The target is a DUF4393 domain-containing protein from Actinomycetota, or possibly one domain of it.

Target sequence: MRERGQELLEKSRDVWATDDRHPAFDRILDDLAPDEARILVMLLKNGPQPSVDIRTGGPVGMVSSQLIAPGLNMVGARAGLRHLDQVPSYLNNLFRLGLVWFSREALRDHMEYQVLEAQPDVLDAMHSVKFAKVVRRSIHLTPFGEEFVKQALVDEVTAESPELPEHDAPPEGAGD

Its site ran from helical F95, R96 and L97, through G98 and a strand bearing W101, F102 and S103, to R104 in a loop. Nearby lay H22, R137, T142, P143, F144 and E147. The binder was a 68-residue minibinder that faced this surface with its second and fourth helices.

Starting design: SLEEFLEKIKGLPPDMQNFLSNQLAFYGEKDKEILIEVASEAIADVTEDDFDDAMNDFMDEFEERRRQ

Backbone model:
């Protein structure tokens, strides 16, 4: 990874520090686990990710819905992580760092949710209650998180090279 | 105003201040005005127990207004 070379350059610039680097980036790098970095890179490359909350809700006699399973997703598998059980902790840490947020807005491509809702953990959660409700949400890089990934984890010039024949509009502000 | 907003967030836990400060320092003038307005509404009644939900709702509203 280029991060060691970038860190050396940043250390040599401590005397010449500028405001064009976000002041929090070095502290974020100190707190970031390797698997969290893989999630961030995956989010930049693939764009927002689907997630679902599974709730129970009954028509009669129910006062309010109960959250059965929060934020089920495929982020760990798509980022190639070994410790899939730690993904909720990773996502919470990325959120606390201001790098991601968990939108209530569903992704436009409904196929993403058909794939997600067929996953065994989602099916198990839906079948654990009599009346399951699936609430479709999404996981996003913040614009601050996009800039962090571009400046600290990947080369923006290299990432903009024509590496893909198809195009999804993963980052806002990619060329027309 | 920016100065009023910065004084308001000093009462929040450090993680919340850091989240908002990181967002605020990133955006240009137009987006900063939208951010301050939406975040001020989001944190007006927020408690530590519901900050995560408030910040996610803030981001949804902020992004919606930016798209206009």
């Amino acid at each position: 990874m280029r991060e060691r070379g970038q860190e050396l350059l940043e250390k040599s610039r401590d005397v010449w520090a500028t405001d064009d680097r976000h002041p929090a980036f070095d502290r974020i790098l100190d707190d970031l686990a390797p698997d969290e970095a893989r999630i961030l890179v995956m989010l930049l490359k693939n764009g927002p990710q689907p997630s679902v909350d599974i709730r129970t809700g009954g028509p009669v006699g129910m006062v309010s819905s109960q959250l059965i399973a929060p934020g089920l997703n495929m982020v760990g598998a798509r980022a190639g992580l070994r410790h899939l059980d730690q993904v909720p902790s990773y996502l919470n840490n990325l959120f606390r760092l201001g790098l991601v947020w968990f939108s209530r807005e569903a992704l436009r491509d409904h196929m993403e949710y058909q794939v997600l809702e067929a996953q065994p953990d989602v099916l198990d959660a839906m079948h654990s209650v009599k009346f399951a409700k699936v609430v479709r949400r999404s996981i996003h890089l913040t614009p601050f998180g996009e800039e962090f990934v571009k400046q600290a984890l990947v080369d923006e010039v290299t990432a903009e090279s024509p590496e893909l024949p198809e195009h999804d509009a993963p980052p806002e502000g990619a060329g027309d | 105003s920016l100065e009023e907003f910065l004084e308001k967030i000093k009462g929040l836990p450090p993680d919340m201040q850091n989240f908002l400060s990181n967002q605020l320092a990133f955006y240009g003038e137009k987006d900063k005005e939208i951010l301050i307005e939406v975040a001020s509404e989001a944190i007006a009644d927020v408690t530590e127990d519901d900050f995560d939900d408030a910040m996610n709702d803030f981001m949804d509203e902020f992004e919606e207004r930016r798209r206009q």

All structures were computed, and each mutation's effect on binding was inferred from those predictions rather than measured. Each candidate was built on, and compared with, the working design, meaning the best so far.

N22I+Q23T+M59E was predicted to weaken binding greatly, and yielded no reliable pose. Binder N22 had rested on target F144, Q23 had hydrogen-bonded to the target's G98 backbone, and M59 had covered target W101 and T142. Burying a glutamate there could be costly, though any of the three mutations might have been responsible.

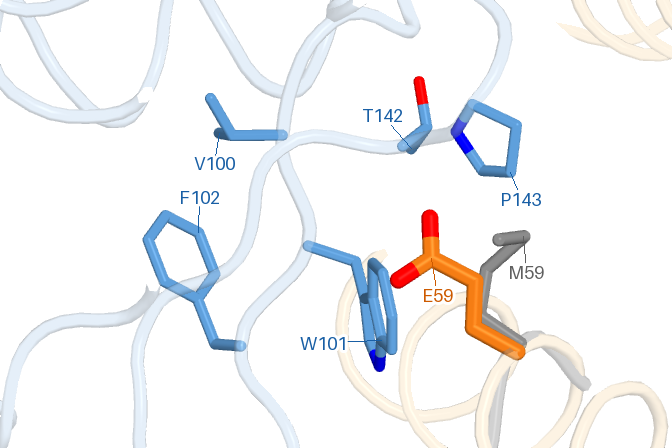
M59E laid onto the earlier pose near target W101 and T142, with the old side chain gray, the new one orange and target residues blue. Here and below, any dashes link polar atoms that lie close in one sampled model; the text counts only contacts that most of the models share.

D52E+N56S weakened predicted binding. In the fourth helix, E52 still lay against target F95, and binder F51 joined it. S56 kept the asparagine's hydrogen bond to the target's F102 backbone but lost its packing against F95 and F102, suggesting that serine was too small.

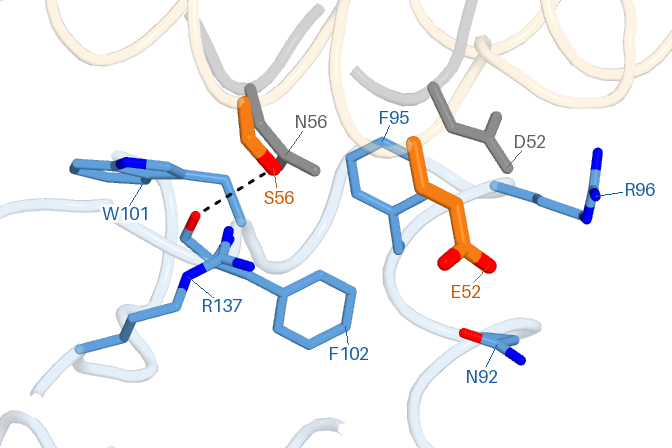
N56S and D52E near target F95, R96 and F102.

N56S alone was predicted to weaken binding sharply, and the complex could not be placed with confidence. Binder N56 therefore seemed important for fitting against target F95 and F102. The accompanying D52E had apparently softened the loss, for reasons that remained unclear.

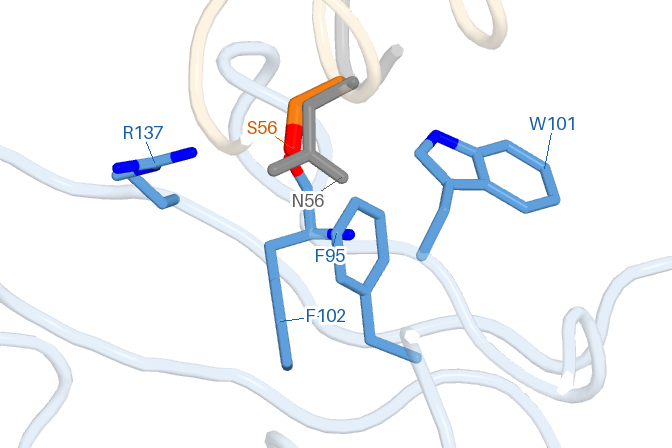
N56S beside target F95, W101 and F102.

D53E+E63M was predicted to strengthen binding and became the working design. In the fourth helix, D53 had made no stable contact, whereas the longer E53 formed salt bridges with target R104 and R137. M63 retained the contact with target W101 and added P143, both rings suited to a flexible, nonpolar side chain. Either mutation could have supplied the gain.

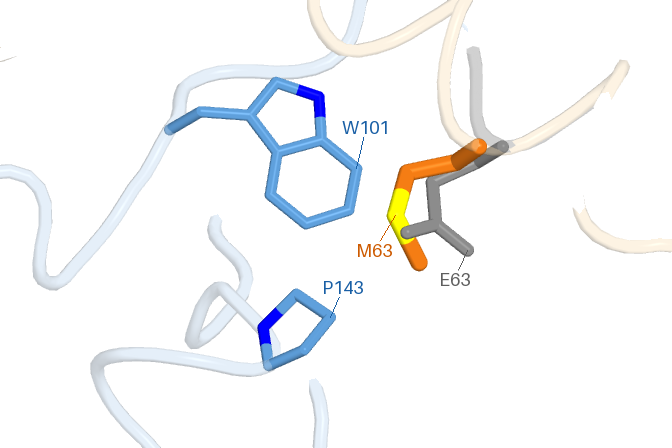
E63M beside target W101 and P143.

For F26Q+E53D+D57F, the prediction was much weaker binding. Binder F26, in the second helix, had touched target H22, P143, F144 and E147, while glutamine kept only F144 and E147. Binder N22 also lost a hydrogen bond with the target's H22 backbone. Neither D53 nor F57 held on to the target, so their predecessors' salt bridges to the R104 and R137 patch disappeared. Lost packing and lost charge pairing probably both mattered.

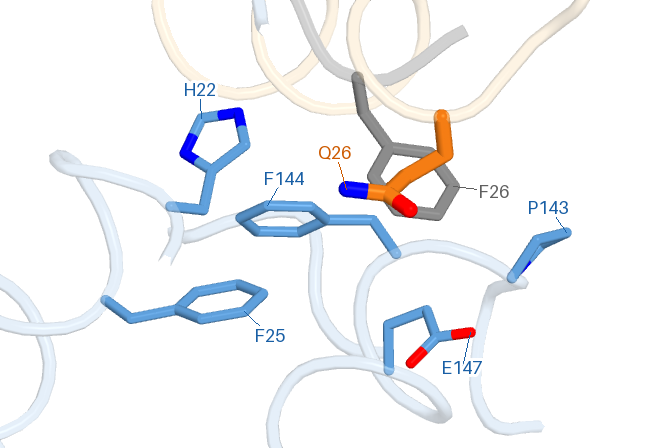
F26Q near target H22, P143, F144 and E147.

F51W+D52I strengthened predicted binding and was carried forward. The larger W51 reached target F95, which F51 had not steadily done. I52 stayed on F95 but gave up the aspartate's salt bridge to target R96. Elsewhere, binder N18 gained a hydrogen bond to the R96 backbone, and N56 left F95. Nonpolar cover for that aromatic ring plausibly outweighed the lost charge pair.

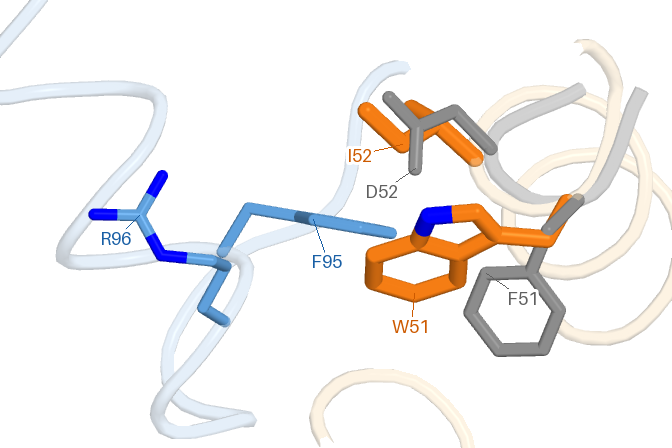
D52I and F51W near target F95 and R96, with the old binder laid onto the new pose.

N18Q was predicted to strengthen binding and joined the working design. In the second helix, asparagine had bonded only to the backbone of target R96, while glutamine, one methylene longer, both hydrogen-bonded to the arginine and lay against it. Binder F19 gained a backbone-to-backbone bond with R96, and R66 reached target P143. Binder Q23 exchanged its bond to target G98 for contact with F144. The extra reach seemed to improve the fit around R96.

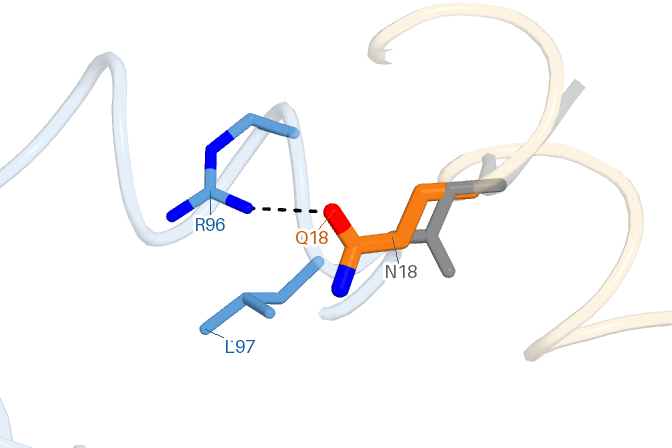
N18Q beside target R96 and L97.

With S21E+A25P+I34L, binding was predicted to strengthen, and all three were kept. These positions, in the second and third helices, had no consistent target contact before or after. Binder M16 gained target F95 and N22 gained L97, while W51 left F95 and D15 lost a salt bridge to target R96. Proline may have reshaped the second helix, but the contacts did not establish a cause.

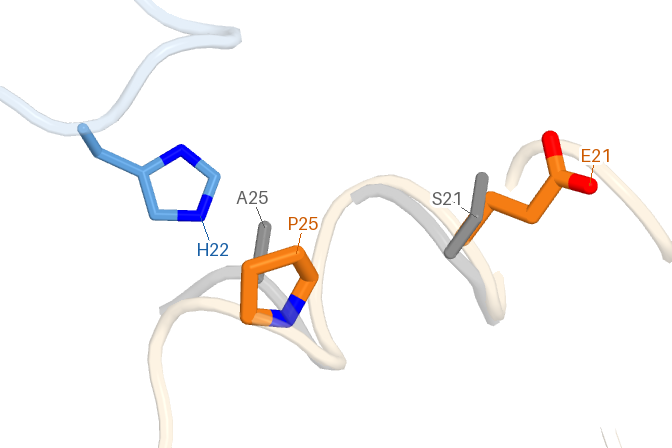
A25P and S21E, shown with target H22.

P25L+N56V greatly weakened predicted binding. L25 only grazed target A24. V56 packed against target F95, F102 and R104, but its side chain could not replace the asparagine's hydrogen bond to the F102 backbone. The pose shifted, with binder Q18 no longer lying against target R96 and W51 replacing M16 on F95. Added nonpolar contact seemed a poor substitute for a polar anchor, although the proline's removal may have contributed.

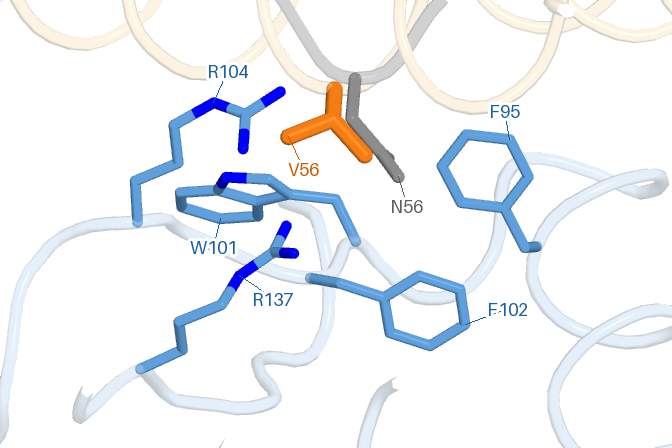
N56V near target F95, F102 and R104.

F19V+I52L+D60S was predicted to weaken binding severely, leaving no trustworthy pose. Binder F19 had covered target F95 and G98, and I52 had also rested on F95. D60 had hydrogen-bonded to target W101, S103 and the R104 backbone. Valine offered less surface, leucine a different shape and serine less reach, but their effects could not be separated.

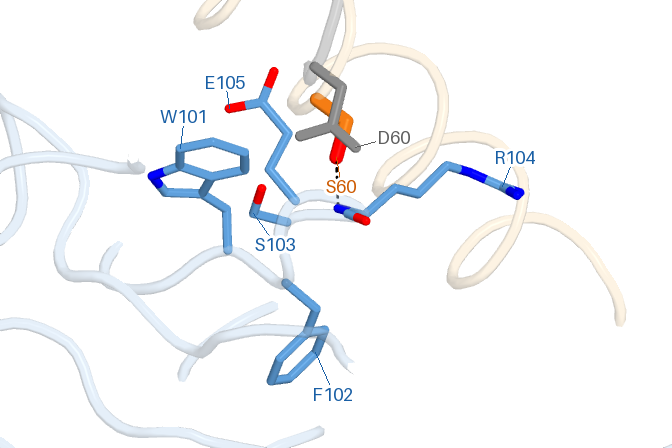
D60S near target W101, S103 and R104.

Q18N+L34I, a pair of reversions, was predicted to weaken binding. N18 returned to bonding with the backbone of target R96 without packing against it, while position 34 remained out of contact. Binder D15 regained its R96 salt bridge, and W51 replaced M16 on target F95. The result agreed with the earlier preference for glutamine, without excluding a role for L34.

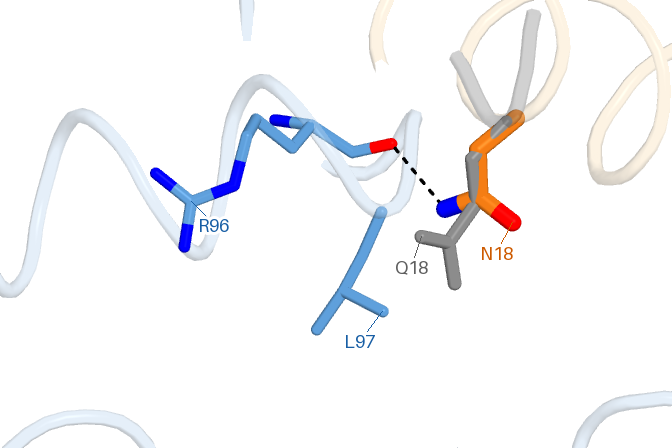
Q18N beside target R96 and L97.

Weaker binding was predicted for Q18V+P25W. Valine lost the glutamine's hydrogen bond and only brushed target R96 and L97. W25 reached target A24, where proline had made no lasting contact, but binder Q23 lost its packing on target G98 and F144 while regaining the G98 backbone bond. The new aromatic contact apparently did not compensate for the losses.

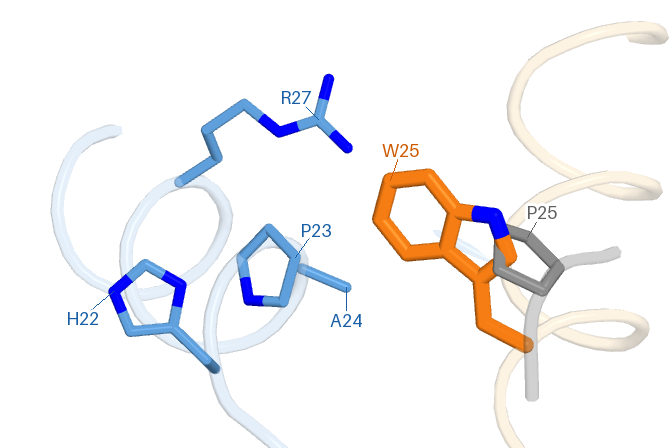
P25W near target H22, P23, A24 and R27.

I52E+M63E was predicted to weaken binding substantially. E52 remained on target F95 and formed a salt bridge to R96, yet binder Q18 lost its hold on that arginine. E63 kept target W101 but lost P143. Together, the acids appeared less suited to these ring surfaces than the nonpolar residues they replaced.

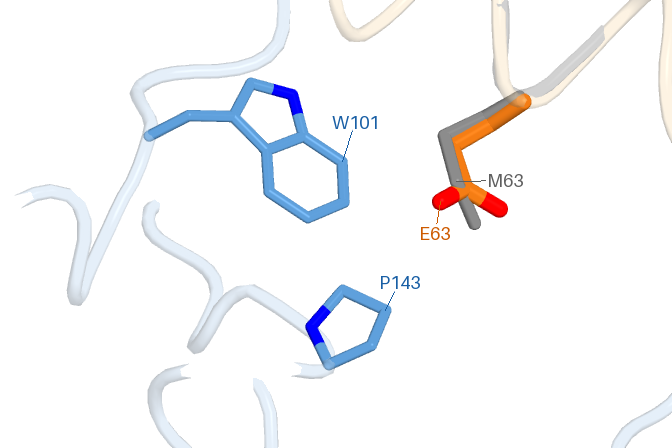
M63E near target W101 and P143, with the old binder laid onto the new pose.

L2V+F26Y+E48D strengthened predicted binding and became the working design. Position 2, in the first helix, and position 48, in a loop, stayed clear of the target. Y26 preserved the aromatic contact with target H22, F144 and E147 but lost P143. Its hydroxyl might suit this partly polar patch, though no new bond appeared and the contacts left the gain unexplained.

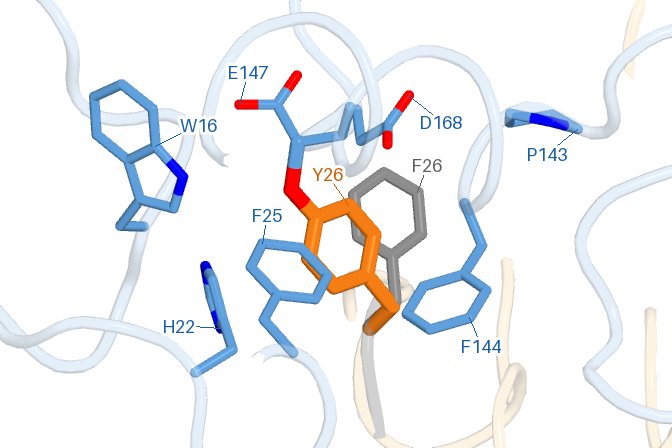
F26Y near target H22, P143, F144 and E147, with the old binder laid onto the new pose.

N56L+R66F brought a large weakening of predicted binding. L56 lay against target F102 and R104 without the backbone hydrogen bond, while F66 touched target P143 as arginine had. The pose moved: binder F19 reached target W101 and T142, N22 left F144 and switched its backbone partner from L97 to R96, and I52 left F95. As with valine, losing the polar anchor at 56 was a plausible cause.

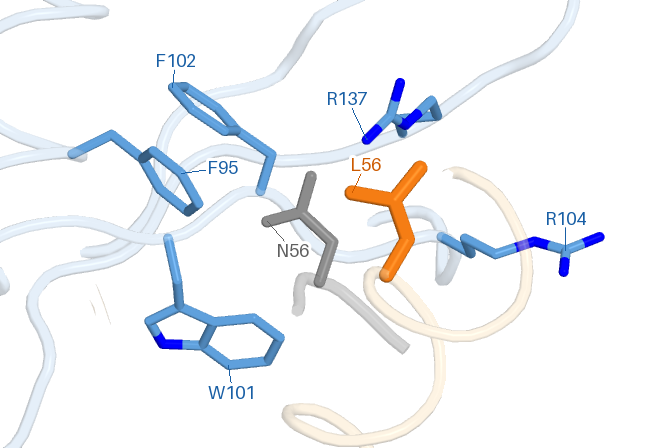
N56L near target F102 and R104.

F19S+Q23R+E53A was predicted to weaken binding markedly, and no dependable pose emerged. Serine removed the ring covering target F95 and G98. Arginine put a long, charged group where Q23 had fitted against target G98, T142 and F144. Alanine removed the acid that had paired with target R104 and R137. Each was a possible liability.

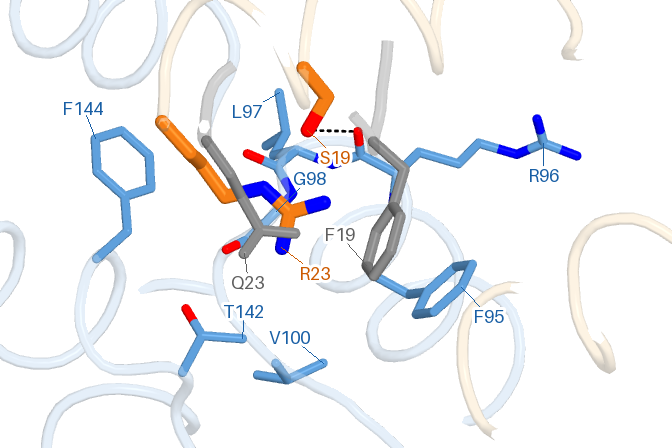
F19S and Q23R near target F95, G98, T142 and F144.

The best design overall was the one completed by L2V+F26Y+E48D, which also carried N18Q, S21E, A25P, I34L, F51W, D52I, D53E and E63M. Its interface was modelled with confidence, and it was predicted to bind far more strongly than the start.

Final design: SVEEFLEKIKGLPPDMQQFLENQLPYYGEKDKELLIEVASEAIADVTDDDWIEAMNDFMDEFMERRRQ

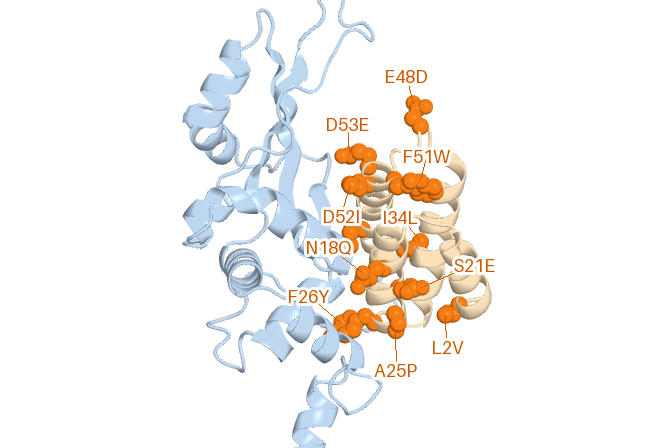
The final complex, with the target pale blue, the binder pale orange and side chains that differ from the start as orange spheres.

The predictions favored nonpolar cover for the target's rings: binder M16, F19, I52 and M55 around target F95, and M59 and M63 over target W101. They also favored an aromatic residue at binder position 26 against target H22, F144 and E147, with N22 and Q23 fitting beside F144.

Among polar contacts, they favored glutamine at binder position 18 for target R96, and asparagine at 56 to both pack against target F102 and bond to its backbone. These two preferences had support from single mutations, while the rest depended on combinations or modelled contacts. The preferred design also placed binder E53 by target R104 and R137, D57 by R104, and D60 by W101 and S103, although D60 and E64 sat near the like charge of target E105.

The predictions argued against shrinking binder F19, stripping the acids that faced the target's arginines, or putting glutamate at 59 or 63. They also disfavored serine, valine or leucine at 56, where neither a hydrogen bond alone nor packing alone appeared to be enough.